The target was the xyloglucan glycosyltransferase 4-like protein from Trifolium, possibly a single domain of it.

Target sequence: MIDDDAYDVEDPSSFPMVLVQIPMCNEREVYSQSIGAACQLDWPKDRILVQVLDDSDDANLQMLIKDEVSSWKEKGVNIVYRHRLIRTGYKAGNLKSAMSCDYVKDYEFVAIFDADFQPNPDYLKLTIPHFKD

Starting antibody Fv, numbered sequentially along its heavy (H:) and light (L:) chains, with target residues left unprefixed: VH: DVQLQESGPSLVKPSQTLSLTCSVTGDEDDDFYYSWIRKFPGNRLEYMGYVDDIGSTYYNPSLKSRISITRDTSKNQYYLDLNSVTTEDTATYYCANMIRGYWGQGTLVTVSA VL: DIVLTQSPATLSVTPGNSVSLSCRASQSVELFLHWYQQKSHESPRLLIKFFSKLASGIPSRFSGSGSGTDFTLSINSVETEDFGMYFCQQLNENDRTFGGGTKLEIK

Folding the sequences together gives this model.
Amino acid sequence: MIDDDAYDVEDPSSFPMVLVQIPMCNEREVYSQSIGAACQLDWPKDRILVQVLDDSDDANLQMLIKDEVSSWKEKGVNIVYRHRLIRTGYKAGNLKSAMSCDYVKDYEFVAIFDADFQPNPDYLKLTIPHFKD
Amino acid sequence: DVQLQESGPSLVKPSQTLSLTCSVTGDEDDDFYYSWIRKFPGNRLEYMGYVDDIGSTYYNPSLKSRISITRDTSKNQYYLDLNSVTTEDTATYYCANMIRGYWGQGTLVTVSA
Amino acid sequence: DIVLTQSPATLSVTPGNSVSLSCRASQSVELFLHWYQQKSHESPRLLIKFFSKLASGIPSRFSGSGSGTDFTLSINSVETEDFGMYFCQQLNENDRTFGGGTKLEIK
Repeated sequence: MIDDDAYDVEDPSSFPMVLVQIPMCNEREVYSQSIGAACQLDWPKDRILVQVLDDSDDANLQMLIKDEVSSWKEKGVNIVYRHRLIRTGYKAGNLKSAMSCDYVKDYEFVAIFDADFQPNPDYLKLTIPHFKD
Repeated sequence: DVQLQESGPSLVKPSQTLSLTCSVTGDEDDDFYYSWIRKFPGNRLEYMGYVDDIGSTYYNPSLKSRISITRDTSKNQYYLDLNSVTTEDTATYYCANMIRGYWGQGTLVTVSA
Repeated sequence: DIVLTQSPATLSVTPGNSVSLSCRASQSVELFLHWYQQKSHESPRLLIKFFSKLASGIPSRFSGSGSGTDFTLSINSVETEDFGMYFCQQLNENDRTFGGGTKLEIK
């Protein structure tokens, strides 16, 4: 049998848990490309979470962004959508709420991508140090 | 795996207030808008309005001050109140999540003396 | 208010043939046009979102096209389960209006 092997170098447990956060505010032109690029990073699917943090105040844009997230979730990407829960008096609420979620504690690295950032698939492998020194 | 279920009276007398509840289960993601839509005899659909995640509302101008849409986030329930009903308000009433395209089964409300 | 005009009002078709249903908006709705199917005694079922994106679980024989004010729902090789009402809805404006519907019936 087989040369395909469960340990075959890419044992997911040897990769650090990575949280990718993409804060967005009224990003009508680039949200799809930046979300898509983050979702196509070459990293084990169960070792990465993509958080889209939408601060947009346009209901139609929120609808478009949430649909994009839902489409990637259907493709098996570990991705979630969060929006600003308080529109007055609390401008930092979206990021603070996301940082206090229980699952954030499980991630060894947090990467914050600008809303227009479109990394190549190998970005994390080029930036996060190998673990087995 | 999201389910929406409308509940309320099936018969309401003219001049009374029609009150319906939409109960949402199985939704683990944050959704922005829950809407009420009604279908009249003859297959005409009318968008009644929405309430968003922070309680902001939109109401169809044709319903003006007769309509109120509210939510209780702790119960994950959404409410429709339609005041001063007439027989022309007889319709099947639906709640829906317009972002995800999920609809309840609908509830027929008849307005009759 | 944005008025959506659907045509034809009724369309009779033999299963296996293909059809196109039209929805015309009184002003641009950009890409914010959804299509629904509603069979007797059922809730509306989302078919196409944002004028051309196939909704989850919908067969690929359904497709949407158009832009701005003129939109088309196409059903390639109609099947017996496809008979029923079809509605368009615009979501570009908060009034979220629906078209009057097209009844697809067996010829």

All structures and binding changes came from computational prediction, and none was measured.

Trial 1 changed R to F at position L:96 in CDR-L3, where the arginine had only grazed M63. The predicted outcome for engagement of the target was a loss. The phenylalanine packed against M63, ordinarily a good partner for an aromatic ring, so the contacts did not explain the result. The starting design remained the running best.

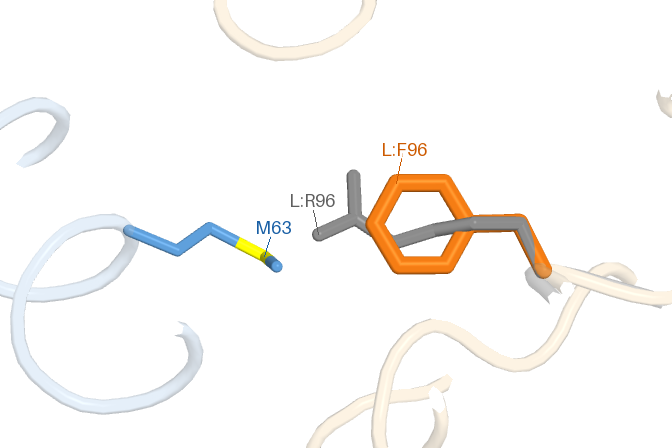
R to F at L:96 beside M63, with the old binder laid onto the new pose, the old side chain in gray, the new one in orange and target residues in blue. In every panel, a dashed line is a polar contact in that particular model; some don't hold up in repeat predictions, and the text doesn't count them.

Trial 2 combined R to W at position H:100, F to H at L:50 and N to Q at L:92. H:R100 had sat near the like charge of K73, L:F50 had packed on M63, L64 and D67, and L:N92 had made a backbone hydrogen bond to N60. This variant was predicted to bind far less strongly and was dropped. It could not be placed reliably on the target. A smaller, more polar ring at L:50 may have suited the hydrophobic M63 and L64 poorly, although any of the edits could have contributed.

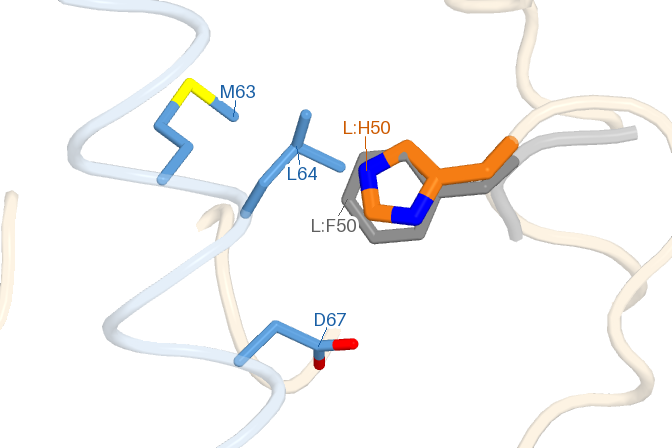
F to H at L:50, with target residues M63, L64 and D67.

Trial 3 changed I to L at position H:54, L to K at L:91 and R to L at L:96. H:I54 had rested on L85 and L:L91 on M63, which L:R96 brushed. One would expect this variant to bind more weakly than the running best, and it was not kept. H:L54 still met L85, but L:K91 only skimmed A59 and N60, L:L96 made no lasting contact, and the bond from L:N92 to N60 disappeared. Trading hydrophobic cover of M63 for a charged side chain was a plausible cause, though it was not tested alone.

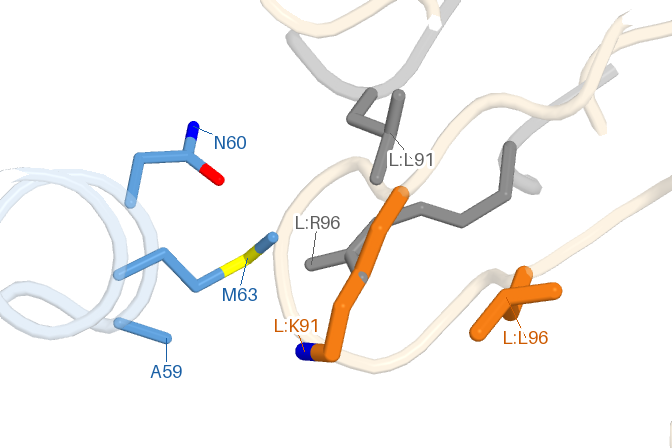
L to K at L:91 and R to L at L:96, with target residues A59, N60 and M63.

Trial 4 changed I to F at position H:54, the CDR-H2 residue lying against L85. In predicted binding, the substitution roughly matched the running best, which stayed in place. The ring spread across H83, R84 and L85. The site apparently had room for a larger hydrophobic group but did not reward it.

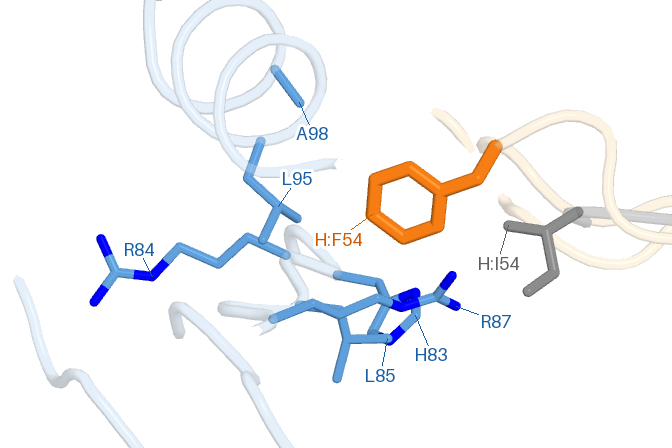
I to F at H:54, with target residues including H83, R84 and L85.

Trial 5 changed F to Y at position L:50 in CDR-L2, where the ring had covered M63, L64 and D67 on the target helix. The edit was predicted to be highly unfavorable for binding and was discarded. No dependable binding pose emerged. Since only a hydroxyl had been added, this snug site probably lacked the room or the partner for a polar group, a reading consistent with the histidine in trial 2.

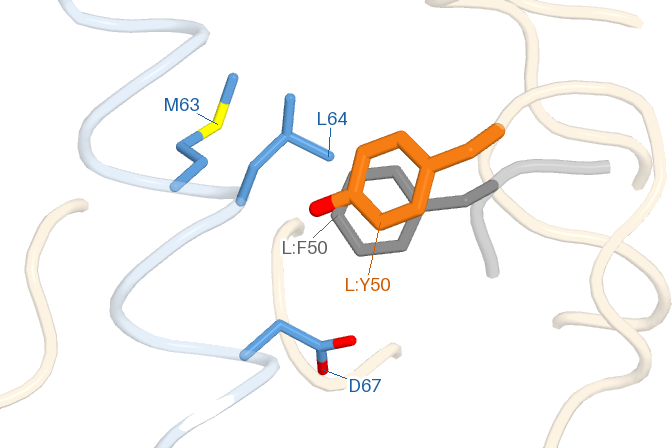
F to Y at L:50, with target residues M63, L64 and D67.

Trial 6 combined F to V at position H:32, Y to L at H:33 and N to D at L:92. H:F32 had made no consistent contact, H:Y33 had lightly touched A59 and Q62, and L:N92 had supplied the backbone bond to N60. The modelled result was a loss of engagement, so the running best stood. The pose was too uncertain to read. Removing both aromatic rings may have unsettled CDR-H1, but that could not be separated from the added charge in CDR-L3.

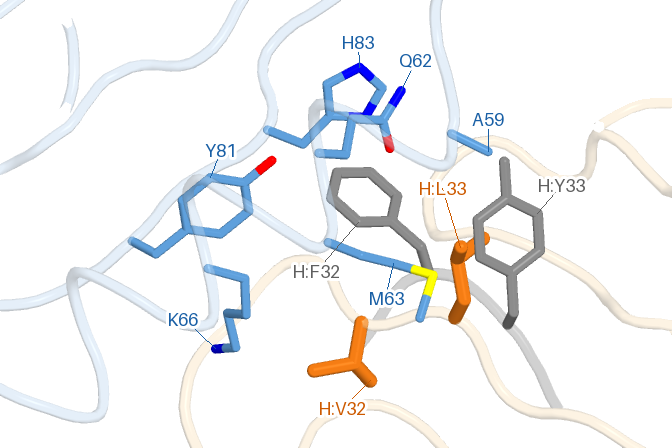
Y to L at H:33 and F to V at H:32, with target residues including A59, Q62 and K66.

Trial 7 changed D to L at position H:31 and F to K at L:32. The aspartate had been at the fringe of K66, while the phenylalanine had packed on N60 and L64. By prediction, the variant probably bound much less strongly, and it was set aside. Its position on the target was unresolved. A lysine would be a poor substitute for a ring lying on L64, although the heavy-chain edit may have shared the blame.

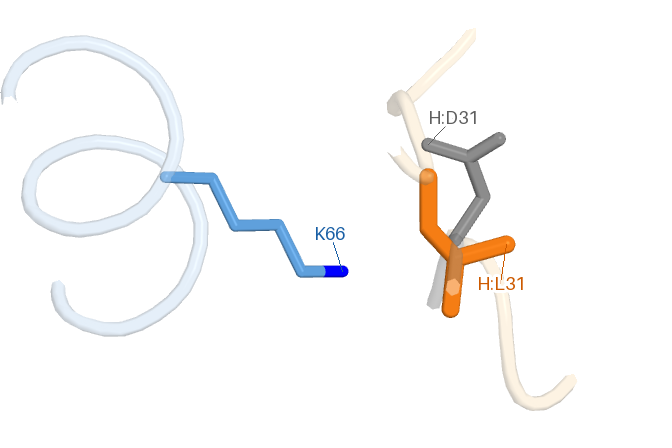
D to L at H:31, with target residue K66.

Trial 8 changed E to D at position L:30 and N to Y at L:92. L:E30 had made only glancing contact with R28 in a target loop, and L:N92 had bonded to N60 through the backbone. One would expect this variant to bind more tightly, and it became the running best. L:D30 formed a salt bridge with R28, and L:Y92 kept the backbone bond. Elsewhere, H:D30 paired with R82, and H:R100 no longer sat close to K73. Better charge pairing may have accounted for the gain, but neither edit could be credited alone.

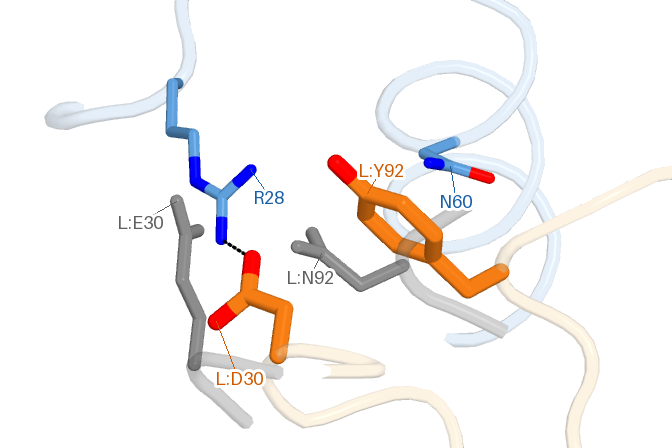
N to Y at L:92 and E to D at L:30, with target residues R28 and N60.

Trial 9 changed D to Q at position H:30 and K to Y at L:53. H:D30 had formed the salt bridge with R82, while L:K53 had paired with D67 and hydrogen-bonded to S71. The pair of substitutions was predicted to underperform the running best and was not retained. Neither new residue held a contact, although H:I99 gained packing on D67. The loss probably reflected the removal of complementary charges, in unknown shares.

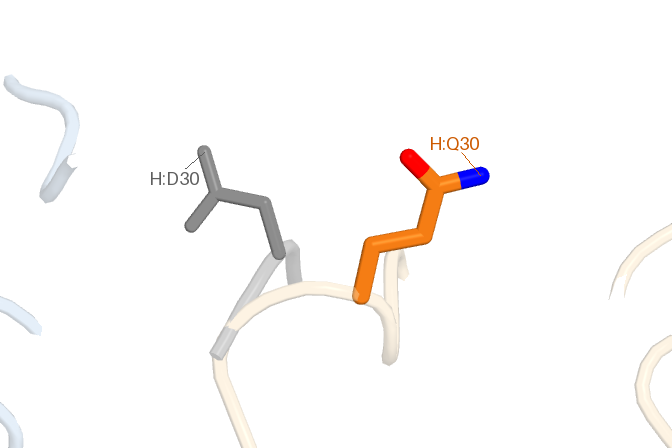
D to Q at H:30, with the old binder laid onto the new pose and no target residue near enough to draw.

Trial 10 changed D to Y at position H:31 and F to Y at L:32. In the running best, H:D31 had a backbone hydrogen bond to K66 and lay against K66 and Y81, while L:F32 covered N60, M63 and L64. The edits had essentially no computed effect on binding and were left behind. H:Y31 reproduced the aspartate's contacts, and L:Y32 kept N60 and L64 but not M63. H:F32 reached S70, H:I99 reached D67, and H:R100 formed a salt bridge with E74. Both sites seemed to accept tyrosine, though opposing effects could have cancelled.

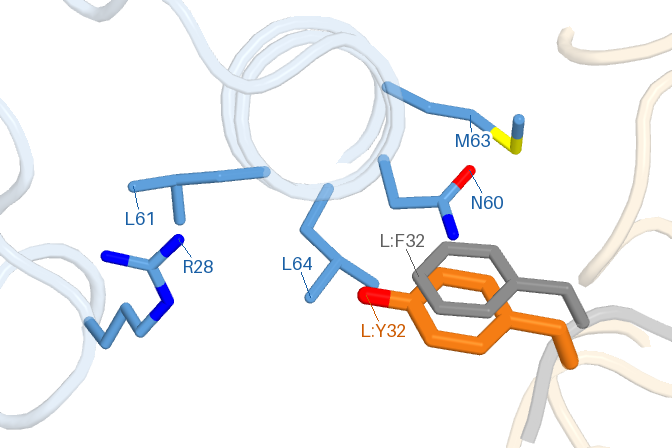
F to Y at L:32, with target residues including N60, M63 and L64.

Trial 11 combined Y to H at position H:33, K to R at L:49 and Y to F at L:92. H:Y33 had brushed Q62 and K66, the framework residue L:K49 had paired with D67, and L:Y92 had made the backbone bond to N60. The predicted outcome was no appreciable change, and the running best was kept. H:H33 stayed at the edge of K66, and L:F92 preserved the bond, which needed no hydroxyl. L:R49 retained the salt bridge, packed on D67 and took over the hydrogen bond to S71 from L:K53. New contacts from H:D53 to H83 and H:I54 to R87 brought no net gain. Either basic side chain appeared to serve at L:49.

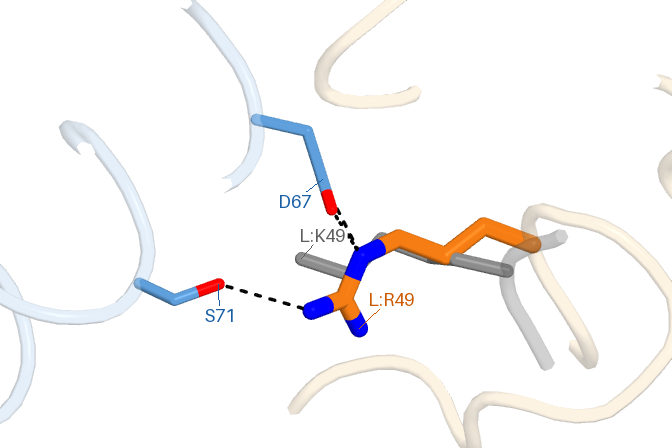
K to R at L:49, with target residues D67 and S71.

Trial 12 changed L to I at position L:31 in CDR-L1, where the leucine had made slight contact with R28 and L64. The variant was predicted to bind more strongly and was carried forward as the running best. The isoleucine only grazed L64, but the pose shifted. H:D29 and H:D31 packed on V80, and H:D53 bonded to the backbone of H83, while the H:D30–R82 and L:D30–R28 salt bridges and the L:Y92–N60 bond were lost. The β-branched side chain may have altered how the loop seated the antibody, but the contacts offered no clear explanation.

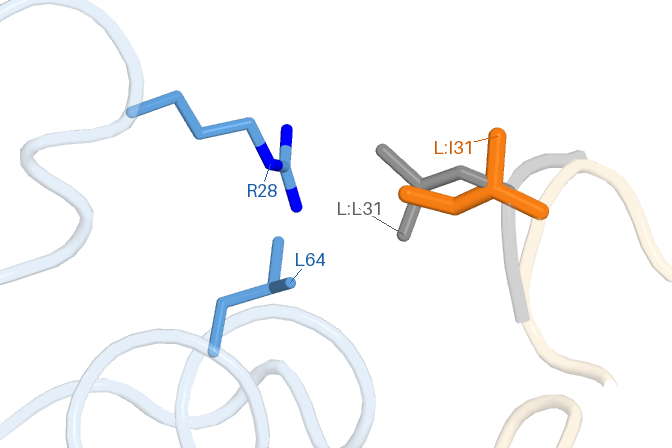
L to I at L:31, with target residues R28 and L64.

Trial 13 combined D to W at position H:31, Y to A at H:58 and D to N at L:95. H:D31 had by then formed a salt bridge with K73 and packed on V80 and Y81, whereas the other two residues had no persistent contact. Compared with the running best, this variant was expected to bind more tightly, and it took over that role. H:W31 made a backbone hydrogen bond to K66 and packed on K66, V69, S70 and Y81, while H:A58 and L:N95 stayed off the interface. H:D29 moved its packing from V80 to K73, H:D53 paired with K66, and H:R100 paired with E74. H:Y33 lost its packing on K66, and H:D53 its bond to the H83 backbone. The broad indole plausibly bridged helix and strand better than aspartate, or tyrosine in the earlier pose, but indirect effects of the other edits could not be excluded.

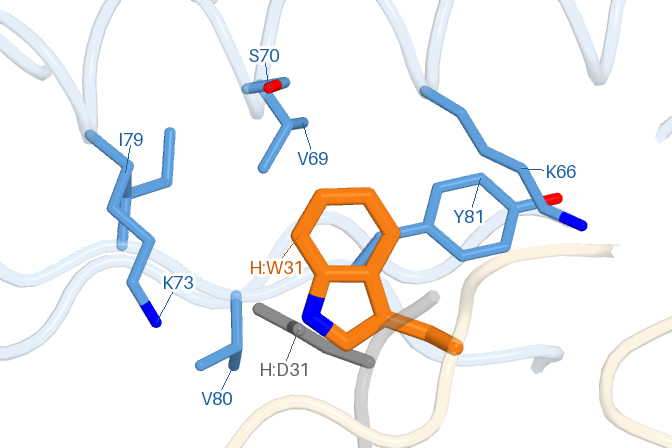
D to W at H:31, with target residues including K66, V69, S70 and Y81.

Trial 14 changed I to L at position H:99 and A to L at L:55. H:I99, in CDR-H3, had lain against K66 and D67, and L:A55 had no stable contact. These substitutions about equalled the running best in modelled binding and were not adopted. H:L99 made the same contacts, and L:L55 added none, suggesting that either aliphatic isomer fitted at H:99.

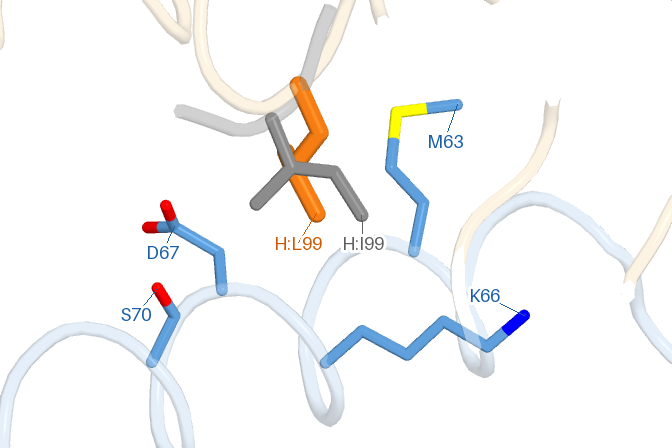
I to L at H:99, with target residues including K66 and D67.

Trial 15 changed Y to W at position H:34 and S to T at L:52, neither of which had been in regular contact with the target. The predicted effect on binding was negligible, and the running best was unchanged. Neither new residue engaged the target. H:W31 lost its bond to K66 and its packing on K66 and V69, while H:F32 gained K66 and Y81 and H:Y33 gained K66. Neighbouring rings in CDR-H1 apparently compensated for one another.

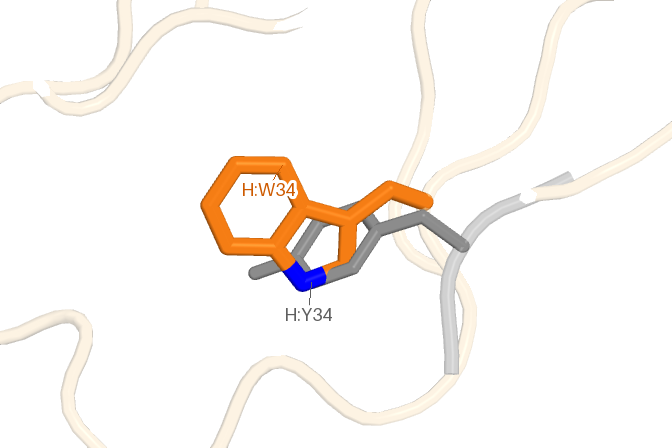
Y to W at H:34, with no target residue near enough to draw.

The best design overall came from trial 13 and carried L:D30, L:I31, L:Y92, L:N95, H:W31 and H:A58. It was predicted to bind far better than the start, with moderate confidence in its interface, which again included the L:D30–R28 and L:Y92–N60 contacts.

Final sequences: VH: DVQLQESGPSLVKPSQTLSLTCSVTGDEDDWFYYSWIRKFPGNRLEYMGYVDDIGSTAYNPSLKSRISITRDTSKNQYYLDLNSVTTEDTATYYCANMIRGYWGQGTLVTVSA VL: DIVLTQSPATLSVTPGNSVSLSCRASQSVDIFLHWYQQKSHESPRLLIKFFSKLASGIPSRFSGSGSGTDFTLSINSVETEDFGMYFCQQLYENNRTFGGGTKLEIK

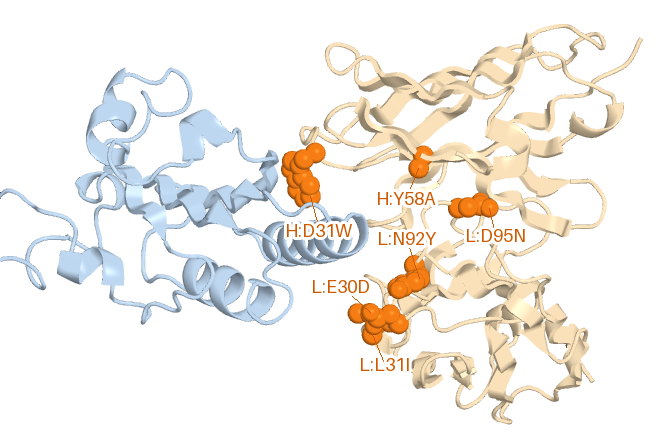
The whole final complex, with the target in pale blue, the binder in pale orange and side chains that differ from the start as orange spheres.

For this target, the predictions favored hydrophobic cover of the helix at M63 and L64, supplied by phenylalanine at L:50, an aromatic ring at L:32 and leucine at L:91. Farther along, they favored tryptophan at H:31 across K66, V69, S70 and Y81, with an aliphatic residue at H:99 and a hydrophobic one at H:54 near H83. Isoleucine was preferred to leucine at L:31 despite its slight contact. Complementary charges surrounded these surfaces: basic L:49 and L:53 faced D67, basic H:100 faced E74, and acidic H:29, H:53 and L:30 faced K73, K66 and R28, respectively. N60 was held through a backbone bond from L:92.

The predictions argued most clearly against adding a hydroxyl at L:50, and also against phenylalanine at L:96. From combined edits, they more tentatively disfavored histidine at L:50, lysine at L:32 or L:91, removing both rings at H:32 and H:33, and neutralizing H:30 and L:53 together. Extra contact alone did not reliably improve predicted binding.